# Mutations in a minibinder against the UPF0102 protein GWO87_00790

The binder covered a surface of the bacterial UPF0102 protein GWO87_00790 formed by a helix rich in arginine and lysine, the exposed edge of a neighbouring β-strand, and the loop leading into that strand. All structures and changes in binding described here were computed, and none was measured.

Target sequence (possibly one domain of the protein): MLNKNQRFGNWGERIVRKYLVRNGYKILETNYKNYFGEIDIIAKLKSKIIFIEVKTRSNRRFGLPEESVNFIKQKKLIKASEKYILVNRLNNEYQIDVITVEKEEGADSAKLKHFKNAVKYF

Starting binder, 73 residues: MSEETRRRVKLAVRRLLEYGEPEGVVAAPEGDNITEIERKGDRYEFWFYTDESDRPEGSLSLPVEEAIALLRQ

Predicted complex (target, then binder):
């Protein structure tokens, strides 16, 4: 049986998948891992590959934008996504998005926001 | 609109208003169902799911004023 943190994360990713599907995305991978890191969702919209970091929060955070991803995580996402493209011999355009899922303590609903191209390649 | 759909719409509107009509999507679970709601301009858009499927079983678009009026019925 999944612990509390694992159940919340799994639930949040299920909500994100539903949102992506109704918006025309095709889900290619979930919980993808390679040597460089982990990618929560890999999807395709038309001919573009979208690497998605799902952020979940149980309470409010001050001082940082919702879509922010710390520098170490950004580097891992960039490297992991580039490795995926290389290994699969893909020539598609691609980007890294952030989707935030926020649920207040005691609430039975959640808020989802999609930040496109939120992590830039350098 | 069926009685079940009306109930799910009312729930989703209520949850969205409790969040203060945020930017983005509000997901409102109820048992094995999930209703998503998003404001797009002067309309609310709804998508109806079971938890088991990533594809919506239906969708609906209502003017904001009509959707809010359902809460008073």
């Amino acid at each position: 049986m999944l612990n509390k943190n694992q159940r919340f994360g799994n639930w949040g990713e299920r909500i994100v998948r539903k949102y992506l599907v109704r918006n025309g995305y095709k889900i290619l991978e979930t919980n993808y891992k390679n040597y460089f890191g982990e990618i929560d969702i890999i999807a395709k919209l038309k001919s573009k590959i979208i690497f998605i970091e799902v952020k979940t929060r149980s309470n409010r955070r001050f001082g940082l934008p919702e879509e922010s991803v710390n520098f170490i995580k950004q580097k891992k996402l960039i490297k992991a996504s580039e490795k995926y493209i290389l290994v699969n011999r893909l020539n598609n355009e691609y980007q890294i998005d952030v989707i935030t899922v926020e649920k207040e303590e005691g609430a039975d609903s959640a808020k989802l926001k999609h930040f496109k191209n939120a992590v830039k390649y350098f | 609109m069926s009685e079940e759909t009306r109930r799910r719409v009312k729930l989703a509107v209520r949850r969205l208003l409790e969040y203060g009509e945020p930017e983005g999507v509000v997901a409102a679970p109820e048992g094995d169902n999930i209703t998503e709601i998003e404001r797009k301009g002067d309309r609310y858009e709804f998508w109806f799911y079971t938890d088991e499927s990533d594809r919506p079983e239906g969708s609906l678009s209502l003017p904001v004023e009509e959707a809010i009026a359902l809460l008073r019925q």

In the starting model, V25 and A27 in the binder's first strand paired through their backbones with target L112 and A110. Its second and third strands and the following loop faced target R14, R17, K18 and R22. Mutations refer to the binder, and each mutant was made from, and compared with, the current lead, initially the starting design.

## R15Y/W47N

R15Y/W47N was predicted to weaken binding greatly. Binder R15, in the first helix, had rested on target S109, and W47, in the third strand, on target R22. The mutant could not be docked reliably. Losing an aromatic ring beside an arginine is a plausible cost, but neither mutation was tested alone.

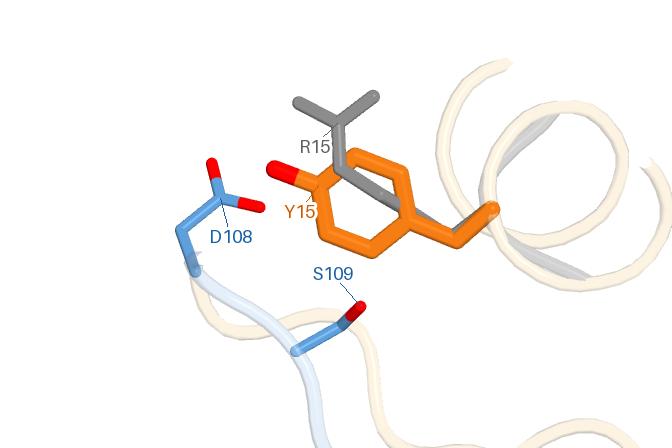
R15Y overlaid on the earlier design's pose near target D108 and S109, with the old side chain gray, the new one orange and target residues blue. The close-ups each come from a single predicted structure, whose polar contacts are dashed; the text goes by what most predictions agree on, which may be fewer bonds.

## R15Y/Y19Q

This pair was predicted to be damaging. Y15 lay against target D108 and S109. Binder Y19, in the same helix, had packed on target S109 and A110 and hydrogen-bonded to the S109 backbone, whereas glutamine offered only a hydrogen bond to S109. Binder P29 also left S109, so reduced packing here may have contributed.

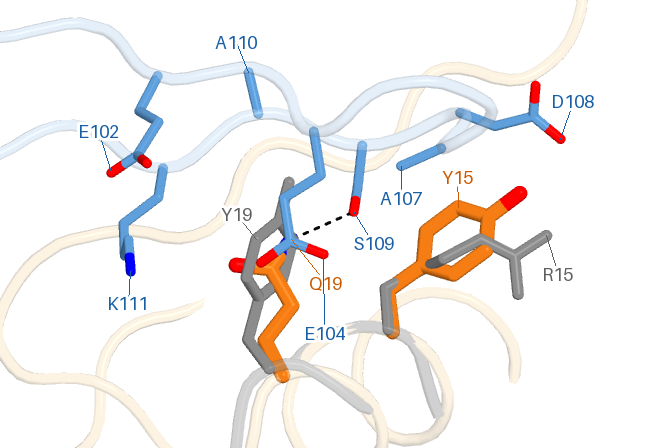
Y19Q and R15Y near target D108, S109, A110 and K111.

## D51T

D51T was predicted to weaken binding. Threonine at this loop position kept the backbone hydrogen bond to target K18 but lost the salt bridge with target R14, suggesting that the negative charge was useful in the starting design.

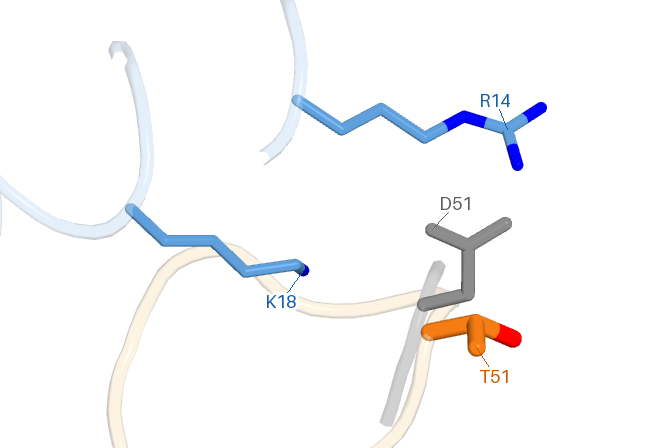
D51T with target R14 and K18.

## P22D/W47Y/S53Y

These mutations were predicted to be severely damaging. Binder loop residue P22 had contacted target K111, W47 had covered target R22, and loop residue S53 had bonded through its backbone to target K18. Without a dependable model of the complex, the loss could not be assigned.

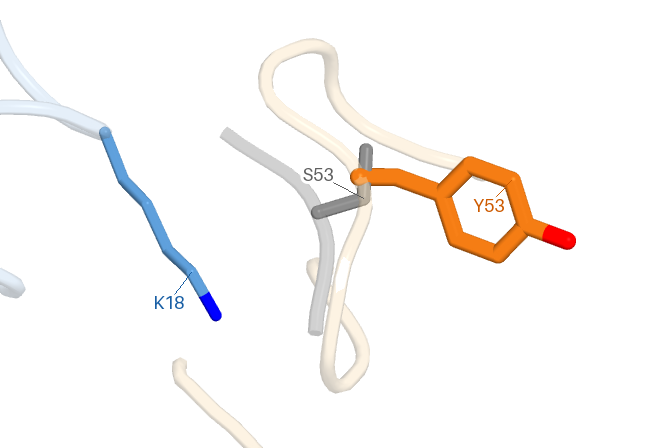
S53Y beside target K18.

## P56F

P56F alone was predicted to weaken binding sharply. The proline, in the loop after the third strand, had touched target R22, and the mutant's placement was uncertain. Proline restricts the backbone, so it may have held this loop in shape.

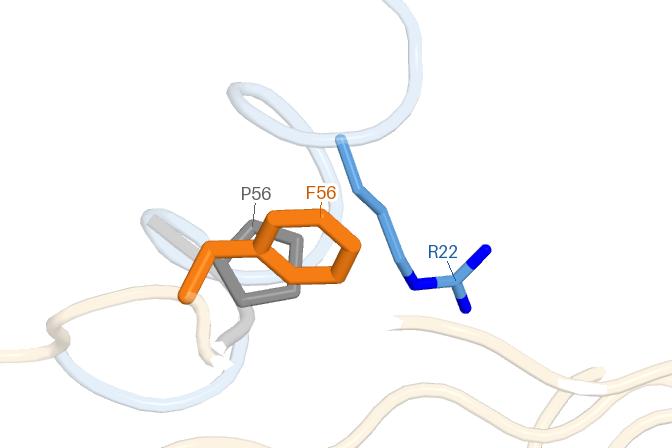
P56F overlaid on the earlier design's pose beside target R22.

## R15Y/V25W

A large loss of binding was predicted for R15Y/V25W, and no reliable complex emerged. Binder V25 had packed on target Y19 while pairing with target L112. Tryptophan may have been too bulky there, although R15Y, beside target S109, could also have contributed.

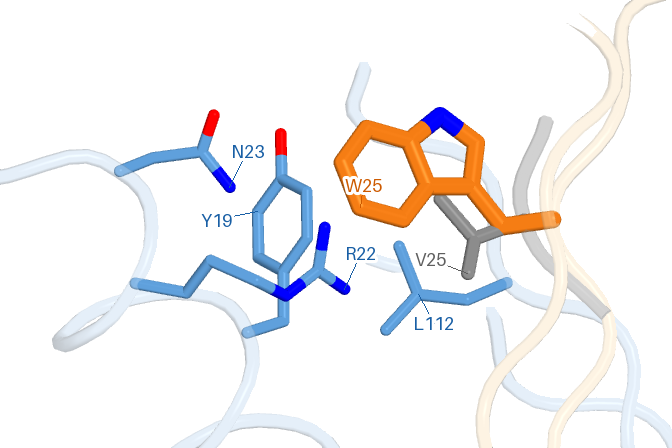
V25W among target Y19, R22, N23 and L112.

## E23D/V26S/P56D

This mutant was predicted to be highly damaging and had no well-defined binding mode. Binder E23, in a loop, had only grazed target K111 and K113, and V26, in the first strand, target S109 and A110. Removing P56 was a likely contributor, given the P56F result.

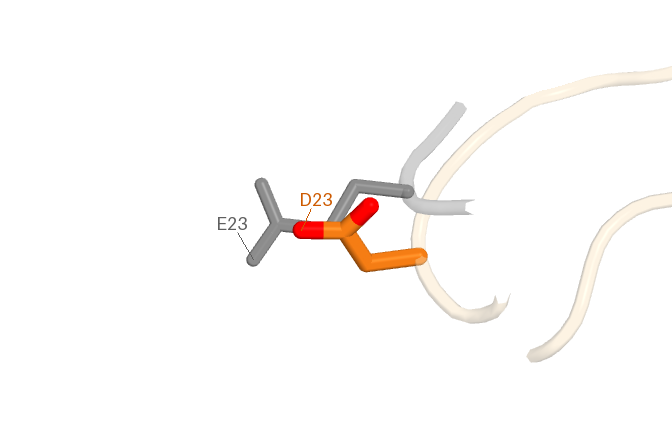
E23D overlaid on the earlier design's pose, with no target residue near enough to be drawn.

## G24E/V25A

G24E/V25A was predicted to strengthen binding and became the current lead. Where the loop glycine had made little contact, glutamate lay along target K111, L112 and K113 and formed a salt bridge with K113. A25 retained the strand pairing and the contact with target Y19. Target R22 gained a salt bridge with binder E38 but lost its hydrogen bond to Y49 and its contact with P56. The added charge pair may have helped, though the mutations were not separated.

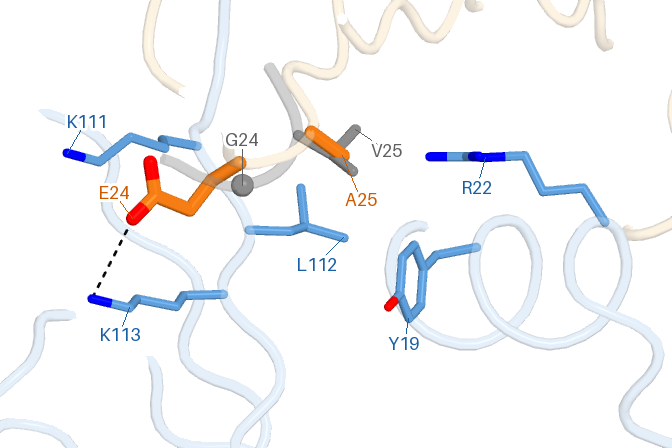
V25A and G24E with target Y19, R22, K111, L112 and K113.

## A25R/E36F/E38D

These mutations were predicted to weaken binding severely. R25 no longer paired with target L112. In the binder's second strand, F36 reached target I15, K18 and Y19, but neither it nor the shorter D38 kept a salt bridge with target R22. Binder Y19 also left target S109 and A110. The new aromatic packing apparently did not compensate.

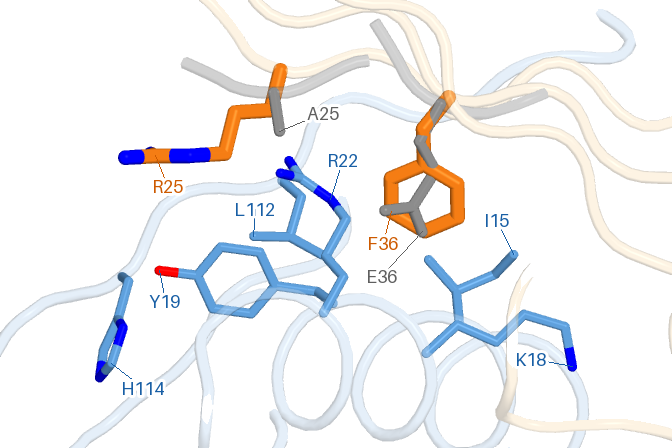
E36F and A25R near target I15, K18, Y19, R22 and L112.

## D51E

D51E was predicted to be tolerated, and the current lead was retained. Unlike threonine, glutamate preserved both the salt bridge with target R14 and the backbone bond to target K18, suggesting that either acid could serve.

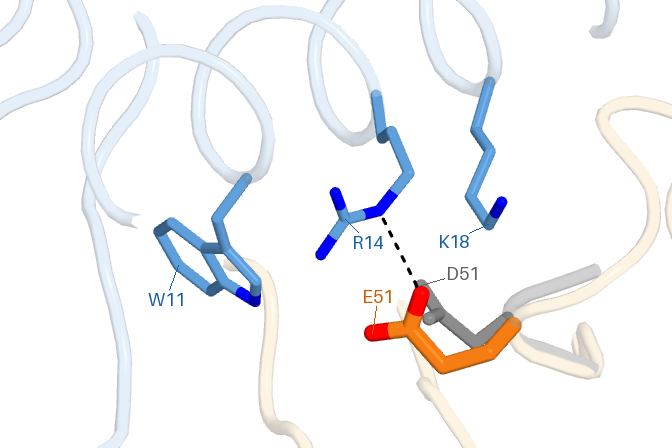
D51E with target W11, R14 and K18.

## P56M

P56M was predicted to be very damaging. In the current lead the proline only brushed target V21, and methionine only brushed target R22. These contacts did not explain the loss, which again suggested a role for proline in loop shape.

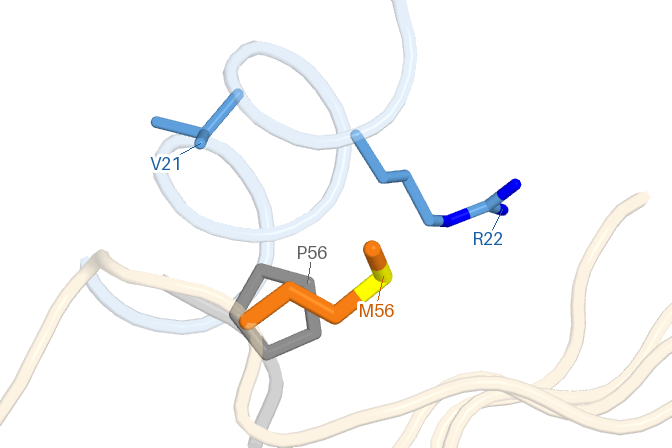
P56M near target V21 and R22.

## P29F

P29F was predicted to be advantageous and was carried forward. The proline, in the first strand, had contacted target W11, D108 and S109. Phenylalanine left W11 but added target I15, K103 and A110, and formed a backbone hydrogen bond with D108. Proline lacks an amide hydrogen, so its replacement may have extended the strand pairing while the ring filled space between the target's helix and strand. Binder E24 and D51 gained salt bridges with target K111 and K18, respectively, while binder Y19 lost its hold on S109 and A110.

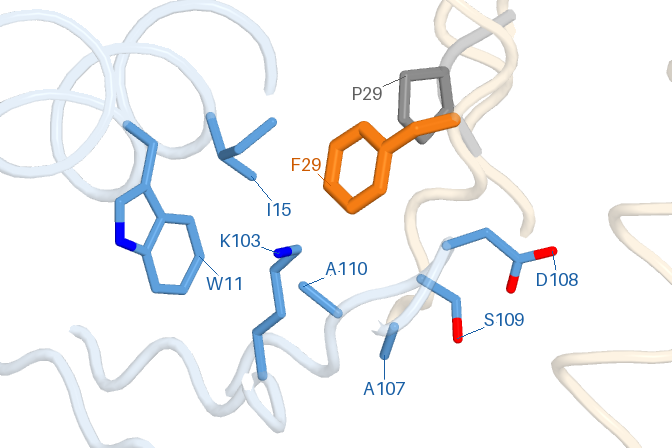
P29F among target W11, I15, K103, D108, S109 and A110.

## R15N/A28T/D32S

This combination was predicted to be neutral and was not kept. N15 still touched target S109 but lacked the salt bridge that R15 now made with target D108. Strand position 28 remained marginal and loop position 32 had no lasting contact. Binder Y19 regained target S109 and A110, possibly offsetting this loss and that of the salt bridges to target K111 and K18 gained with P29F.

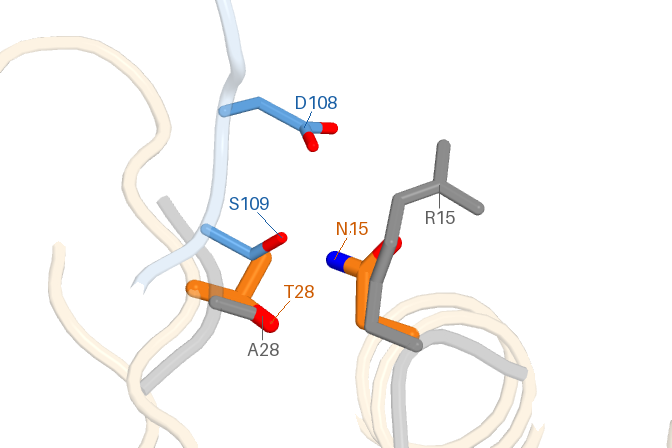
R15N and A28T beside target D108 and S109.

## Y49E

Y49E was predicted to weaken binding drastically, leaving no trustworthy pose. The tyrosine, in the third strand, had packed on target K18 and hydrogen-bonded to its backbone. Although the target helix was basic, a carboxylate appeared unsuitable where a neutral side chain had lain against the lysine.

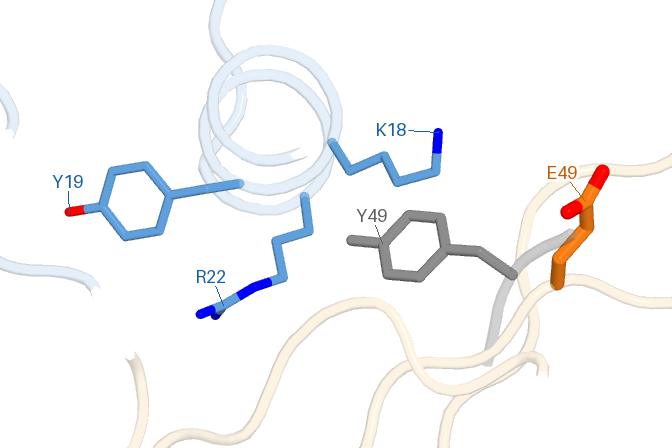
Y49E overlaid on the earlier design's pose near target K18, Y19 and R22.

## A25L/E38I/T50I

These mutations were predicted to be strongly damaging. L25 kept the strand pairing and added packing on target Y19 and L112, while I50, like the threonine, scarcely reached target K18. I38 lost the salt bridge with target R22, which instead hydrogen-bonded to binder Y49. The lost charge pair or crowding at position 25 could have been responsible.

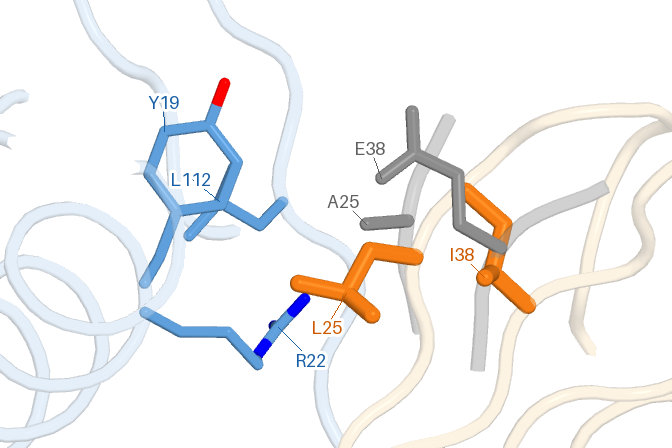
A25L and E38I with target Y19, R22 and L112.

## A27F/D51E/R55E

A27F/D51E/R55E was predicted to strengthen binding and became the current lead. F27 kept the backbone pairing with target A110 and added packing on the hydrophobic target residues I15, Y19 and L112. Loop residue E55 settled on target V21, which arginine had hardly reached, and reversed a positive charge near the basic helix. E51 kept its backbone bond to target K18 but lost the aspartate's salt bridges. Binder Y19 and P22 made contact with target A110 and K111, respectively, as E24 left K111. Since D51E had been neutral earlier, the gain probably came from one or both of the other mutations.

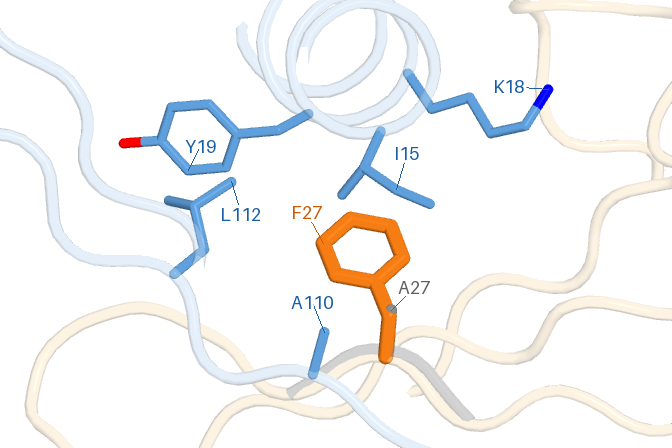
A27F among target I15, K18, Y19, A110 and L112.

## P22W/V26I/Y49Q

This mutant was predicted to be tolerated, without displacing the current lead. W22 extended from target K111 to K113, and I26 gained contact with K111. Q49 still lay on target K18 but lost the hydrogen bond to its backbone. Gains and losses may have cancelled, or a neutral amide may have suited position 49 better than glutamate had.

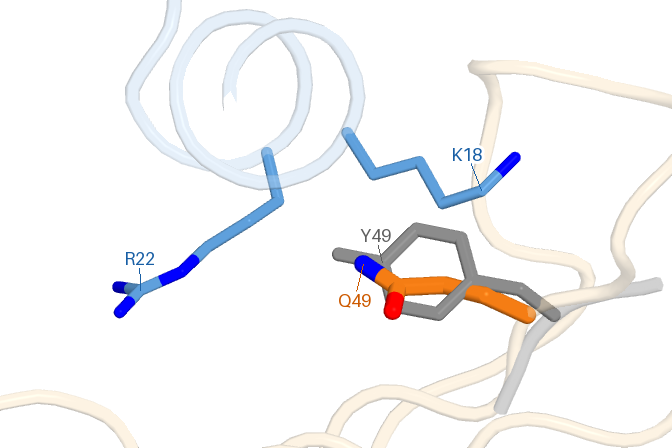
Y49Q beside target K18 and R22.

## E36T/D54A/E55D

These mutations were predicted to weaken binding greatly. T36 exchanged a salt bridge with target R22 for a hydrogen bond, loop residue A54 lost the salt bridges with target R17 and K18, and D55 no longer reached target V21. Binder Y19 also lost its contacts with the target strand. Removing acids from opposite the basic helix was a likely cause.

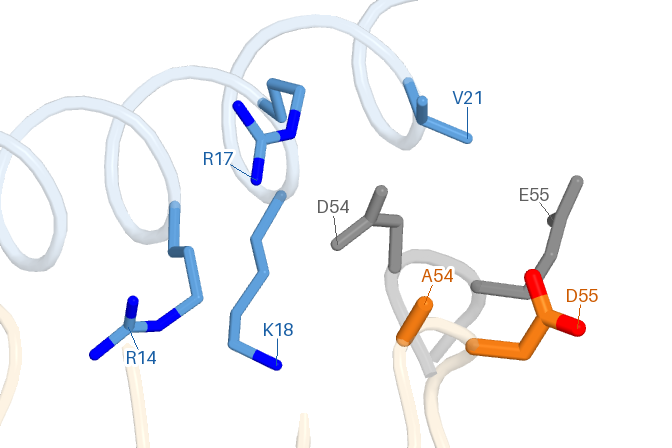
D54A and E55D near target R14, R17, K18 and V21.

## Y19H/D32G/E51A

Y19H/D32G/E51A was predicted to leave binding essentially unchanged and was not adopted. Binder H19 hydrogen-bonded to target S109 and stayed on K111, though it left A110. G32 made no lasting contact, and A51 kept the backbone bond to target K18. E51 had no salt bridge in this lead, which may explain why its charge was dispensable.

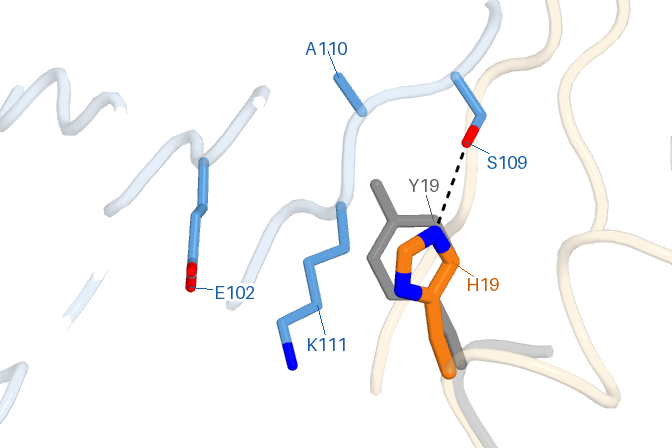
Y19H near target E102, S109, A110 and K111.

## Final design and requirements of the target

The best design carried G24E/V25A/A27F/P29F/D51E/R55E. It had a confidently modelled interface and was predicted to bind far more strongly than the starting design.

Final sequence: MSEETRRRVKLAVRRLLEYGEPEEAVFAFEGDNITEIERKGDRYEFWFYTEESDEPEGSLSLPVEEAIALLRQ

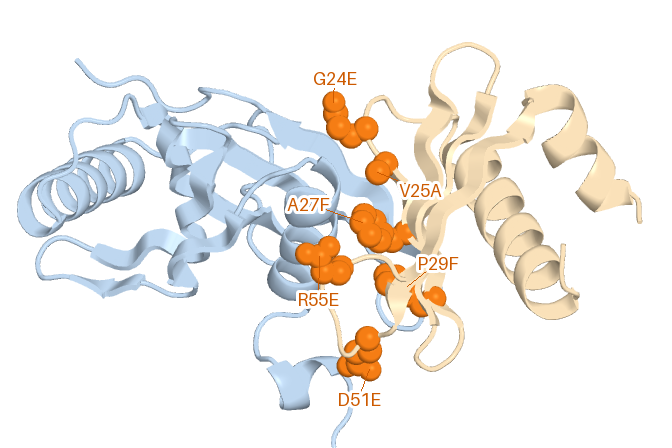
The final complex, with the target pale blue, the binder pale orange and side chains that differ from the start as orange spheres.

The predictions favored a binder strand paired with target L112, A110 and D108 through positions 25, 27 and 29. Phenylalanine at 29, and probably at 27, suited the hydrophobic surface around target I15. Position 25 appeared to need a small residue, although larger ones were tested only in combinations.

Around this core, the models favored acids facing basic target residues: binder E24 near K113, E36 and E38 at R22, and D54 at R17 and K18. Target K18 was also held by the binder backbone at positions 50, 51 and 53, and W47 covered R22. Positions 15, 19 and 32 accepted some changes in combination, and the acid at 51 seemed to matter only while it formed a salt bridge. The predictions argued against replacing P56, placing glutamate at 49, or stripping the acids opposite the target helix.